The target is a *Clostridium* protein annotated as containing an immunity protein 63 domain, and the sequence used here may be just one domain of it. Its binding site combines helices, strands and loops, with a mix of charged, aromatic and aliphatic side chains.

Target sequence: MNTIQELEAWLVKNCYSFQELTIGHHFAPEGIVIEEDGNRFNWCYSERGNKRILKSFDSEKELVDYAMDQLTADKWYKAHIIAFTFDEEKIKELEAYLSERKIGYERNDIPNYTKGRPAYRIFVFGCDIKKTEHLKARYMYA

The binder is a nanobody, a single antibody domain with three binding loops, CDR1 to CDR3, on a framework.

Starting binder: QVQLVESGGGLVQAGGSLRLSCAASGSILSKNVVGWYRQAPGKQRELVAAINSLGSINYADSVKGRFTLSRDNAKNTVYLQMNSLKPEDTAVYYCNVVLIRQYWGQGTQVTVSS

Predicted structure:
């Protein structure tokens, strides 16, 4: 794998979410930016259009190798939200459903989302989104 | 990469006070839910206090009236003022911010001797 375009295709094939990653035709308002800029190949962090270079490389392959190492070491680049609810009974229902089917998931609740009230969230990882995306209709913003 | 740096932990006698700080680059602590958690040996990590983006603060019952969370948006820093400390408050204290995922600091040790 030698190019940013090849890396983007690999990330798509492996069900990366692009929620914290800008590469090629994929954009995230905050997170990592993988780019070519003149003769440089950059790994940057962007916060609402304010971009800073974290690491810069002379070759595209060096950037791609570095990015592969970083993106495969952190499963949260493959995280897909399938539940966001204030209803604790719904979140328990979904946990039971996923556990019975042996689908890996993580809770990631937001404490004190509004007036001390938590928001309950569940994420699945990688291509398990293909098995679980239909659940969003019941569990997102319910 | 999001990095959180806690400071202000240490050893203090019961009845004493400590002030913990959590700093981050940018503006992430001013725009998001930020919390303090603690974990004592052999126990699960527990929420101590959390502030939302509107400035509303929620405290664990065990610390209400003794601990005060505050946020300095200009410095992108969150504080936990801990007064009337008890040996039961002994733990590693962690700062947390919630974006797409939760990010955690490395923790700072608080030890309260009798």
């Amino acid at each position: 794998m030698n190019t940013i375009q090849e890396l983007e295709a690999w990330l798509v094939k492996n069900c990366y979410s692009f929620q914290e990653l800008t590469i090629g035709h994929h954009f995230a308002p905050e997170g990592i930016v993988i780019e070519e800029d003149g003769n440089r190949f950059n790994w940057c962090y962007s916060e609402r259009g304010n971009k800073r270079i974290l690491k810069s490389f002379d070759s595209e392959k060096e950037l791609v190798d570095y990015a592969m190492d970083q993106l495969t070491a952190d499963k949260w680049y493959k995280a897909h939200i399938i539940a966001f609810t204030f209803d604790e009974e719904k979140i328990k229902e979904l946990e039971a459903y996923l556990s019975e089917r042996k689908i890996g998931y993580e809770r990631n609740d937001i404490p004190n989302y509004t007036k001390g009230r938590p928001a309950y969230r569940i994420f699945v990882f990688g291509c398990d989104i293909k098995k679980t995306e239909h659940l969003k209709a019941r569990y997102m913003y319910a | 990469q999001v990095q959180l740096v806690e400071s202000g932990g240490g050893l203090v006698q019961a009845g004493g006070s400590l002030r913990l700080s959590c700093a981050a680059s940018g503006s992430i602590l001013s725009k998001n839910v930020v919390g303090w958690y603690r974990q004592a040996p052999g126990k699960q990590r527990e929420l101590v206090a959390a502030i939302n983006s509107l400035g509303s603060i929620n405290y664990a019952d065990s610390v209400k009236g003794r601990f005060t969370l505050s946020r300095d948006n200009a410095k992108n820093t969150v504080y936990l003022q801990m007064n009337s400390l008890k040996p039961e408050d002994t733990a590693v204290y962690y700062c947390n911010v919630v974006l797409i995922r939760q990010y955690w600091g490395q923790g700072t040790q608080v030890t309260v001797s009798s």

Numbering runs sequentially along each chain and follows no antibody scheme. All structures and binding effects here are computed, and none is measured. Every mutation is in the binder, and each mutant is compared with the parent sequence, meaning the best design so far.

## Mutant 1: L99R

Leu99, in the binder's CDR3, only grazes target Arg121. Bearing the L99R substitution, the binder is predicted to bind with about the same strength.

The arginine packs against target Glu30 and forms a salt bridge with it, while its backbone hydrogen-bonds to target Arg121. The cost of stripping water from the charges may offset the new pairing. The parent sequence stays.

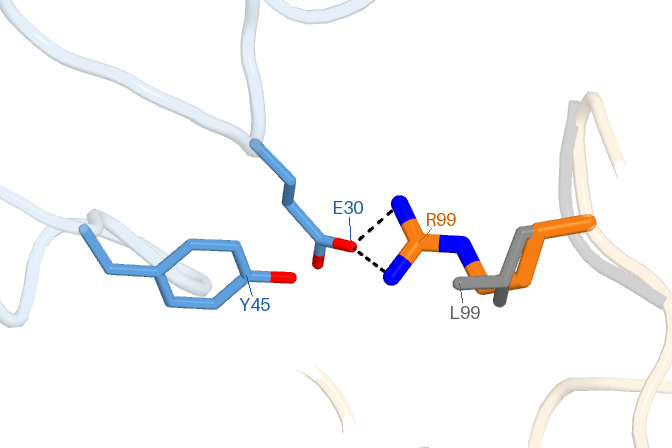
L99R beside target Glu30 and Tyr45, with the old side chain gray, the new one orange and the target's residues blue. Only one of the repeated predictions is pictured each time, with dashes for its possible hydrogen bonds; some don't hold up in repeat predictions, and the text doesn't count them.

## Mutant 2: K31F/L99R

L99R, at the position that grazes target Arg121, now comes with K31F in CDR1, where the lysine lies near the like charge of target Arg48. The predicted binding call is much weaker than for the parent sequence.

No reliable binding pose emerges. Since L99R alone is neutral, suspicion falls on the binder's Phe31: it removes a repulsion, but its ring may fit poorly. Neither mutation is kept.

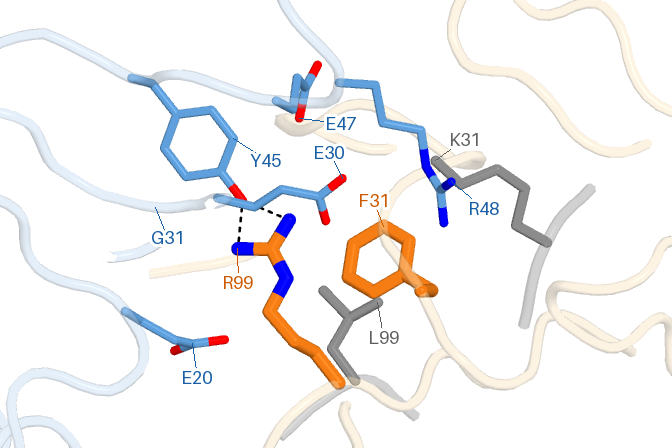
K31F/L99R with target Glu20, Glu30, Tyr45, Glu47 and Arg48.

## Mutant 3: N58L/I100D

The binder's Asn58, in CDR2, rests on target Asn112 and Gly116. Its Ile100, in CDR3, lies against target Glu20 and makes a backbone hydrogen bond to target Arg121. The computed verdict on N58L/I100D is that binding worsens sharply.

The complex cannot be modelled with confidence. An aspartate beside target Glu20 could be repelled, although the leucine may share the blame. The pair is dropped.

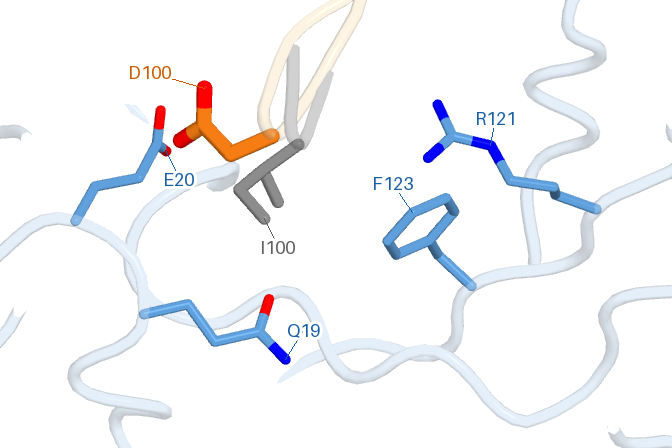
I100D overlaid on the parent's pose, with target Gln19, Glu20, Arg121 and Phe123.

## Mutant 4: V98G/L99I/R101H

In the binder's CDR3, Val98 packs against target Ile110 and Leu99 grazes target Arg121. The binder's Arg101 forms salt bridges with target Glu20 and Asp74 and leans on target Trp76. With V98G/L99I/R101H, the binder is expected to bind far less avidly.

No dependable pose is found. Glycine gives up a hydrophobic side chain, and histidine is shorter than arginine and mostly uncharged, so either could be costly. The parent sequence stands.

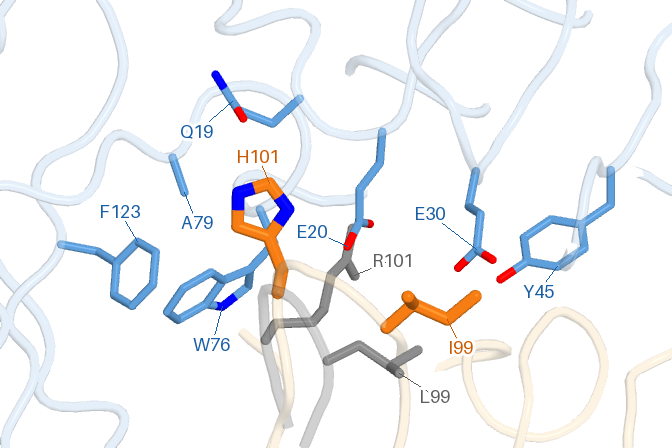
L99I/R101H among target Gln19, Glu20, Glu30, Tyr45, Trp76 and Phe123.

## Mutant 5: S27Y/V33I

In CDR1, the binder's Ser27 hydrogen-bonds to target Glu47 through both side chain and backbone, and its Val33 touches target Ile110. If the binder undergoes S27Y/V33I, its complex is predicted to form much less readily.

The binder's placement becomes uncertain. Both replacements are larger, so crowding is plausible, but their effects cannot be separated. Both are discarded.

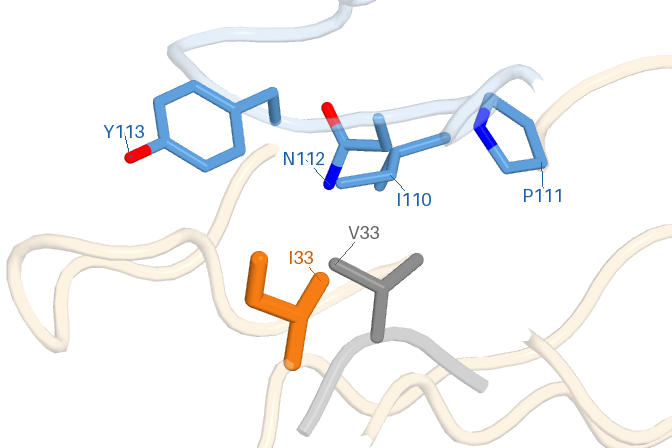
V33I next to target Ile110, Pro111, Asn112 and Tyr113.

## Mutant 6: G26R/Y103F

The binder's Gly26, in CDR1, hardly reaches target Glu47, and its Tyr103, in CDR3, hydrogen-bonds to target Glu20. The binder with G26R/Y103F underperforms the parent sequence in the prediction.

Its Arg26 gains packing and a salt bridge with target Glu47, but its Ser27 loses the backbone bond to that glutamate. Its Phe103, lacking a hydroxyl, holds no steady contact. The lost hydrogen bonds probably outweigh the new charge pair, and the mutant is set aside.

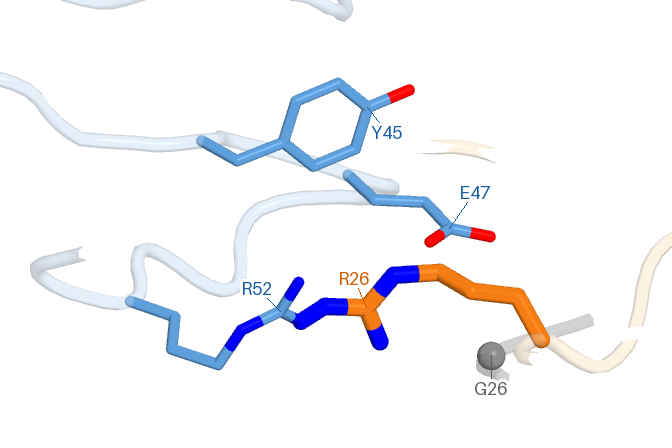
G26R near target Tyr45, Glu47 and Arg52.

## Mutant 7: G26F/N58D/Q102P

The binder's Gly26 skims target Glu47, and its Asn58 rests on target Asn112 and Gly116. Its Gln102, in CDR3, touches target Asn108 and hydrogen-bonds to the backbone of target Asp109. Bearing G26F/N58D/Q102P, the binder is predicted to bind more strongly.

On the binder, Phe26 packs against target Tyr45, Glu47 and Arg52, Asp58 keeps the old contacts, and Pro102 trades the hydrogen bond for packing on target Trp76. The binder's Gln1 and Ser25 gain hydrogen bonds to target Gln70 and Arg52 respectively, and its Arg101 now packs on target Glu20.

A ring covering previously unused surface is an appealing explanation, though no mutation is isolated here. All three enter the parent sequence.

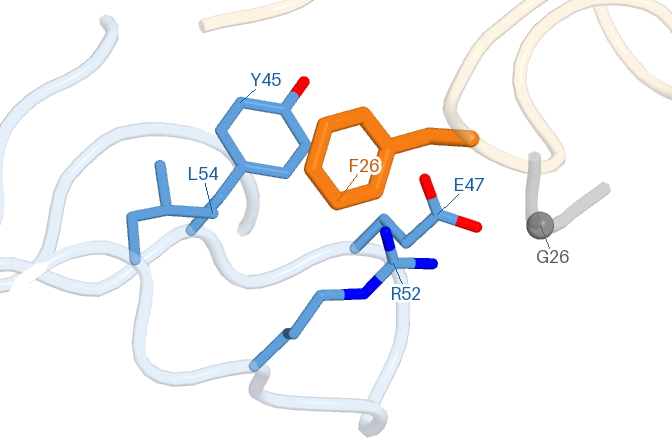
G26F with target Tyr45, Glu47, Arg52 and Leu54.

## Mutant 8: S27G/K31L/I100P

The binder's Ser27 hydrogen-bonds to target Glu47, and its Lys31 lies against target Arg48. Its Ile100 packs on target Gln19 and Glu20, with backbone bonds to target Asn108 and Arg121. For S27G/K31L/I100P, the predicted binding call is essentially unchanged.

The binder's Gly27 makes backbone bonds to target Glu47 and Arg48, and its Leu31 touches Arg48 without repulsion. Its Pro100 retains only target Gln19 and Arg121, while its Ser25 loses target Arg52 and its Asp58 leaves target Gly116. Gains and losses seem to cancel, so the parent sequence stays.

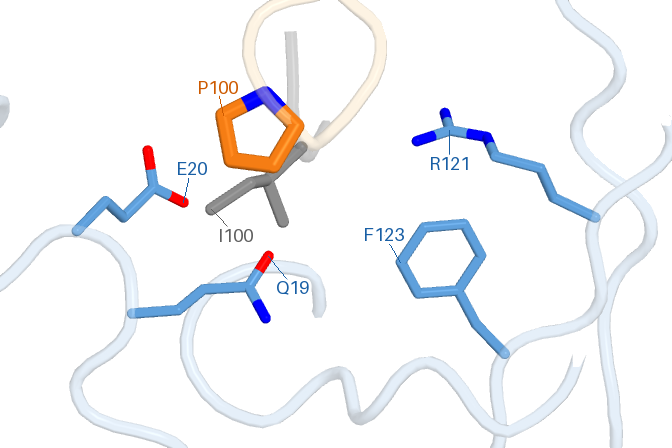
I100P beside target Gln19, Glu20, Arg121 and Phe123.

## Mutant 9: R101F/P102H

The binder's Arg101 pairs with target Glu20 and Asp74 and packs on target Trp76, while its Pro102 touches target Trp76 and Asn108. The computed verdict on R101F/P102H is a steep decline in binding.

No convincing pose remains. Phenylalanine cannot form salt bridges, and histidine lacks proline's restraint on the loop. As in mutant 4, the missing arginine is a likely but unisolated cause. Neither change is retained.

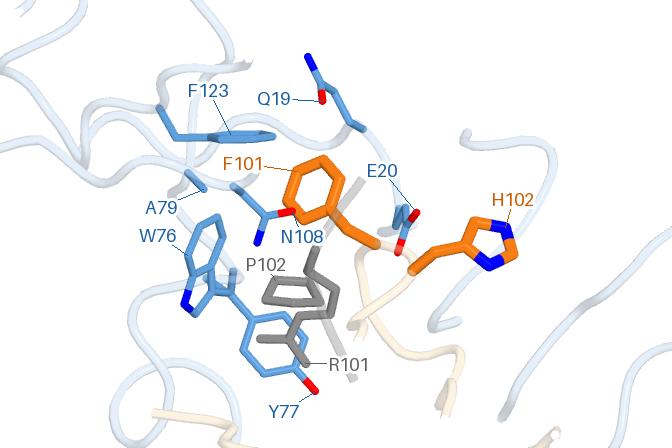
R101F/P102H with target Glu20, Trp76, Tyr77, Asn108 and Phe123.

## Mutant 10: A50I/L99R

The binder's Ala50, in CDR2, touches target Pro111 and makes a backbone bond to target Asn112. Its Leu99 now has a backbone bond to target Arg121. With A50I/L99R, the model suggests the binder may well bind more avidly.

The binder's Ile50 packs on target Pro111 and Asn112, and its Arg99 forms salt bridges with target Glu20 and Glu30. Its Gln1 gains a hydrogen bond to target Trp43. Both old backbone bonds go, as does some packing by binder residues 33, 58 and 100.

L99R alone was neutral, which hints that isoleucine's fuller packing helps, but that test used a different parent, so the credit is uncertain. Both mutations are carried forward.

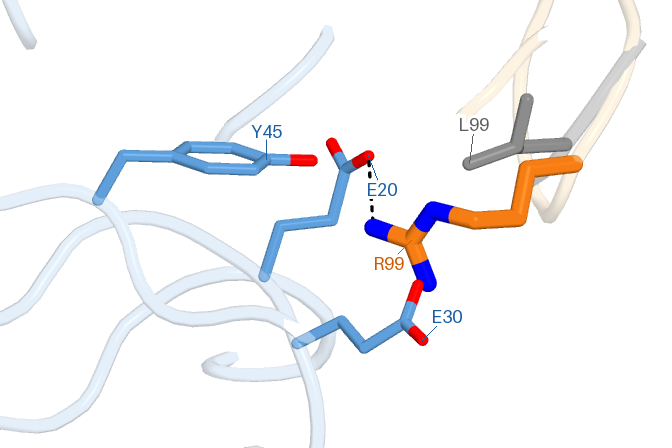
L99R facing target Glu20, Glu30 and Tyr45.

## Mutant 11: F26L

The binder's Phe26 lies against target Tyr45, Glu47 and Arg52. If the binder undergoes F26L, its complex is expected to form far less readily.

Leucine keeps target Tyr45 and Arg52 but loses Glu47, and the binder's Gln1 lets go of target Trp43. In CDR3, the backbone bond to target Arg121 shifts from binder Ile100 to Arg99, and Ile100 regains target Glu20. This single change suggests that the patch needs a broad, flat ring more than hydrophobicity alone. Phenylalanine stays.

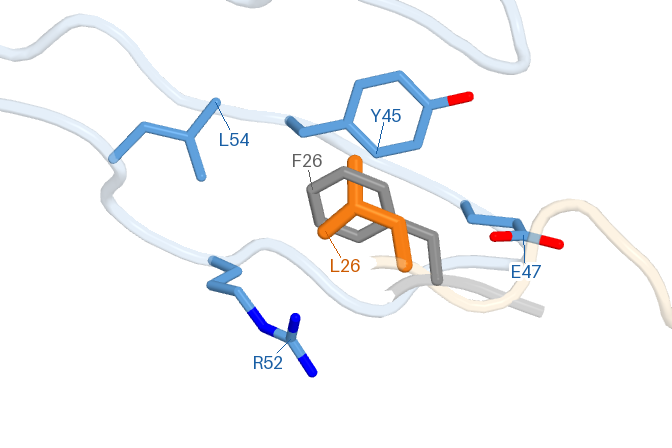
F26L against target Tyr45, Glu47, Arg52 and Leu54.

## Mutant 12: D58Y

The binder's Asp58 rests on target Asn112. The binder with D58Y roughly matches the parent sequence in predicted binding.

Tyrosine touches the same asparagine and adds no new partner, so neither the charge nor a ring seems important here. Aspartate is retained.

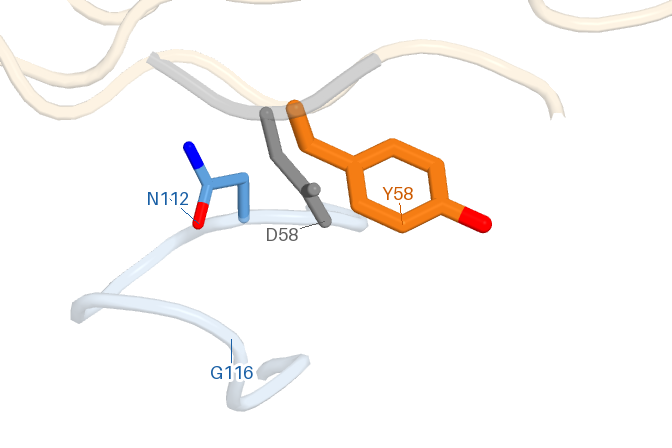
D58Y beside target Asn112 and Gly116.

## Mutant 13: Y103K

The binder's Tyr103 hydrogen-bonds to target Glu20. Bearing Y103K, the binder is predicted to bind much less strongly.

Lysine finds no lasting partner despite the nearby acid, and the binder's Arg99 loses its salt bridge to target Glu20. Together with mutant 6, this suggests a need for a hydroxyl held in place by a rigid ring. Tyrosine stays.

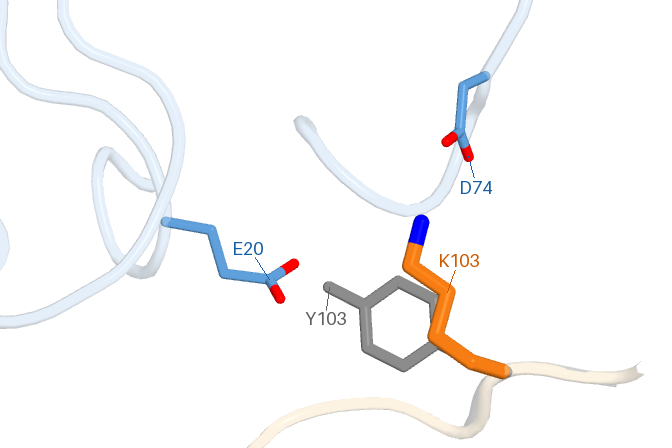
Y103K near target Glu20 and Asp74.

## Mutant 14: I57V

The binder's Ile57, in CDR2, only brushes target Asn112. The predicted binding call for I57V is about level with the parent sequence.

Valine makes the same marginal contact, so the missing methyl group probably contributes little to the interface. The change is not adopted.

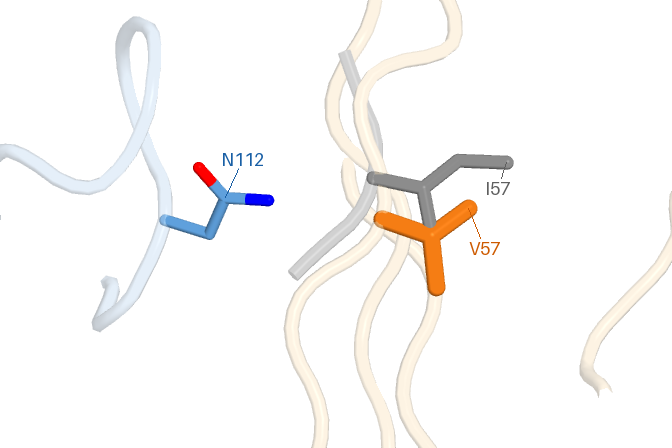
I57V near target Asn112.

## Mutant 15: F26L/K31G

The binder's Phe26 packs on target Tyr45, Glu47 and Arg52, while its Lys31 now scarcely touches target Arg48. The computed verdict on F26L/K31G is that binding worsens.

The binder's Leu26 keeps only target Tyr45, its Gly31 remains marginal, and its Ser30 gains a backbone bond to target Arg48. The decline is milder than with F26L alone, perhaps because glycine lets the loop adjust. The parent sequence stands.

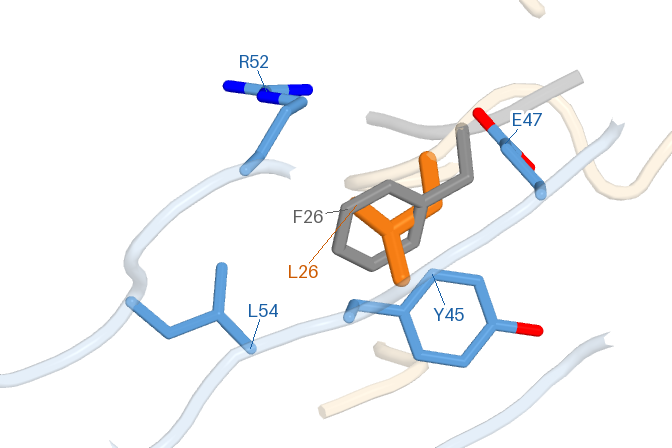
F26L with target Tyr45, Glu47, Arg52 and Leu54.

## Mutant 16: I100F

The binder's Ile100 touches target Gln19 and makes a backbone bond to target Arg121. With I100F, the binder is expected to bind more avidly.

Phenylalanine keeps both contacts and also reaches target Glu20, Ala79, Ile81 and Phe123. The ring appears to fill a hydrophobic pocket, repaying the loss of the salt bridge between binder Arg99 and target Glu20. I100F joins the parent sequence.

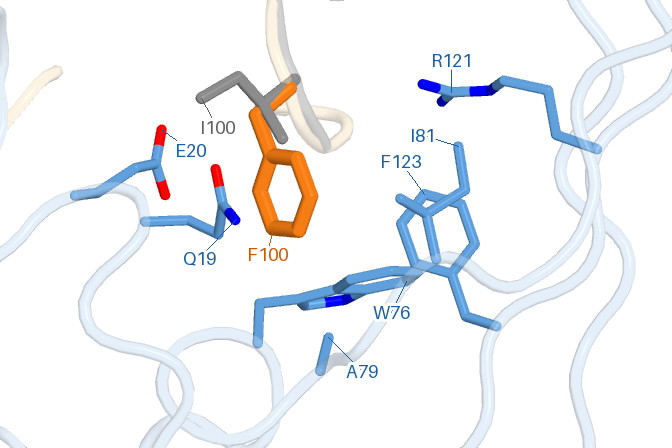
I100F among target Gln19, Glu20, Ala79, Ile81, Arg121 and Phe123.

## Mutant 17: K31H/N52W

The binder's Lys31 grazes target Arg48, and its Asn52, in CDR2, packs on target Asn112 and hydrogen-bonds to that residue's backbone. If the binder undergoes K31H/N52W, its complex is predicted to form much less readily.

The binder's His31 packs on target Arg48, and its Trp52 spreads over target Asn112, Thr114 and Lys115 without the hydrogen bond. Binder Tyr37 and Trp104 move onto target Pro111, and Tyr37 bonds to target Asn112. Meanwhile, binder Val33 and Leu47 lose target Ile110 and Pro111 respectively, and binder Ser27 loses its backbone bond to target Glu47.

The bulky tryptophan may displace the binder, though histidine's share is unknown. Both mutations are dropped.

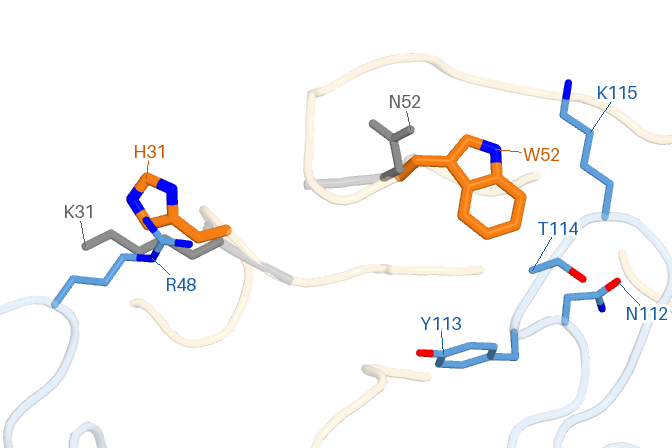
K31H/N52W with the parent overlaid on the mutant's pose, beside target Arg48, Asn112, Tyr113, Thr114 and Lys115.

## What the predictions favor

The best design is mutant 16, which carries G26F/A50I/N58D/L99R/I100F/Q102P. It has a confidently modelled interface and is predicted to bind far better than the starting binder.

Final binder: QVQLVESGGGLVQAGGSLRLSCAASFSILSKNVVGWYRQAPGKQRELVAIINSLGSIDYADSVKGRFTLSRDNAKNTVYLQMNSLKPEDTAVYYCNVVRFRPYWGQGTQVTVSS

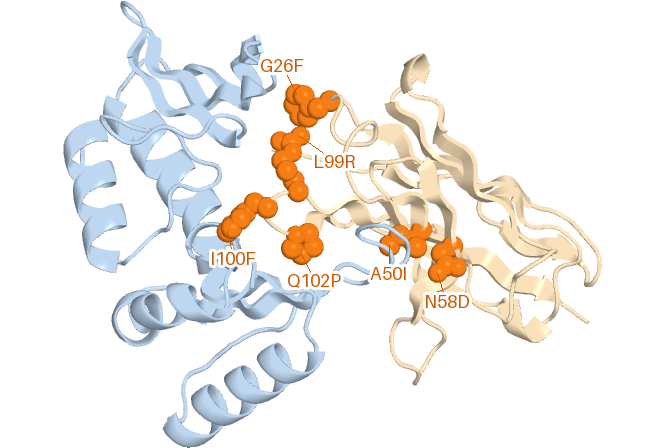
The whole final complex, with the target pale blue, the binder pale orange and the side chains that differ from the start as orange spheres.

The predictions favor two aromatic anchors, each supported by a single mutation. Binder Phe26 covers target Tyr45, Glu47, Arg52 and Leu54, and binder Phe100 reaches target Ala79, Ile81 and Phe123.

The target's acids call for well-placed polar partners. Binder Tyr103 hydrogen-bonds to target Glu20, binder Arg101 pairs with target Glu20 and Asp74, and binder Ser27 holds target Glu47. Binder Arg99 pairs with target Glu30, although its separate benefit is unproven.

Along the target loop from Ile110 to Asn112, the favored design packs aliphatic side chains at binder positions 33, 47, 50 and 98, and hydrogen-bonds through binder Asn52 and Ser56. Binder positions 57 and 58 tolerate the single changes tried.

The predictions argue against leucine at binder position 26 and lysine at 103. Less conclusively, since these came with other mutations, they disfavor replacing binder Arg101, placing an acid at 100, or putting bulky rings at 27, 31 or 52.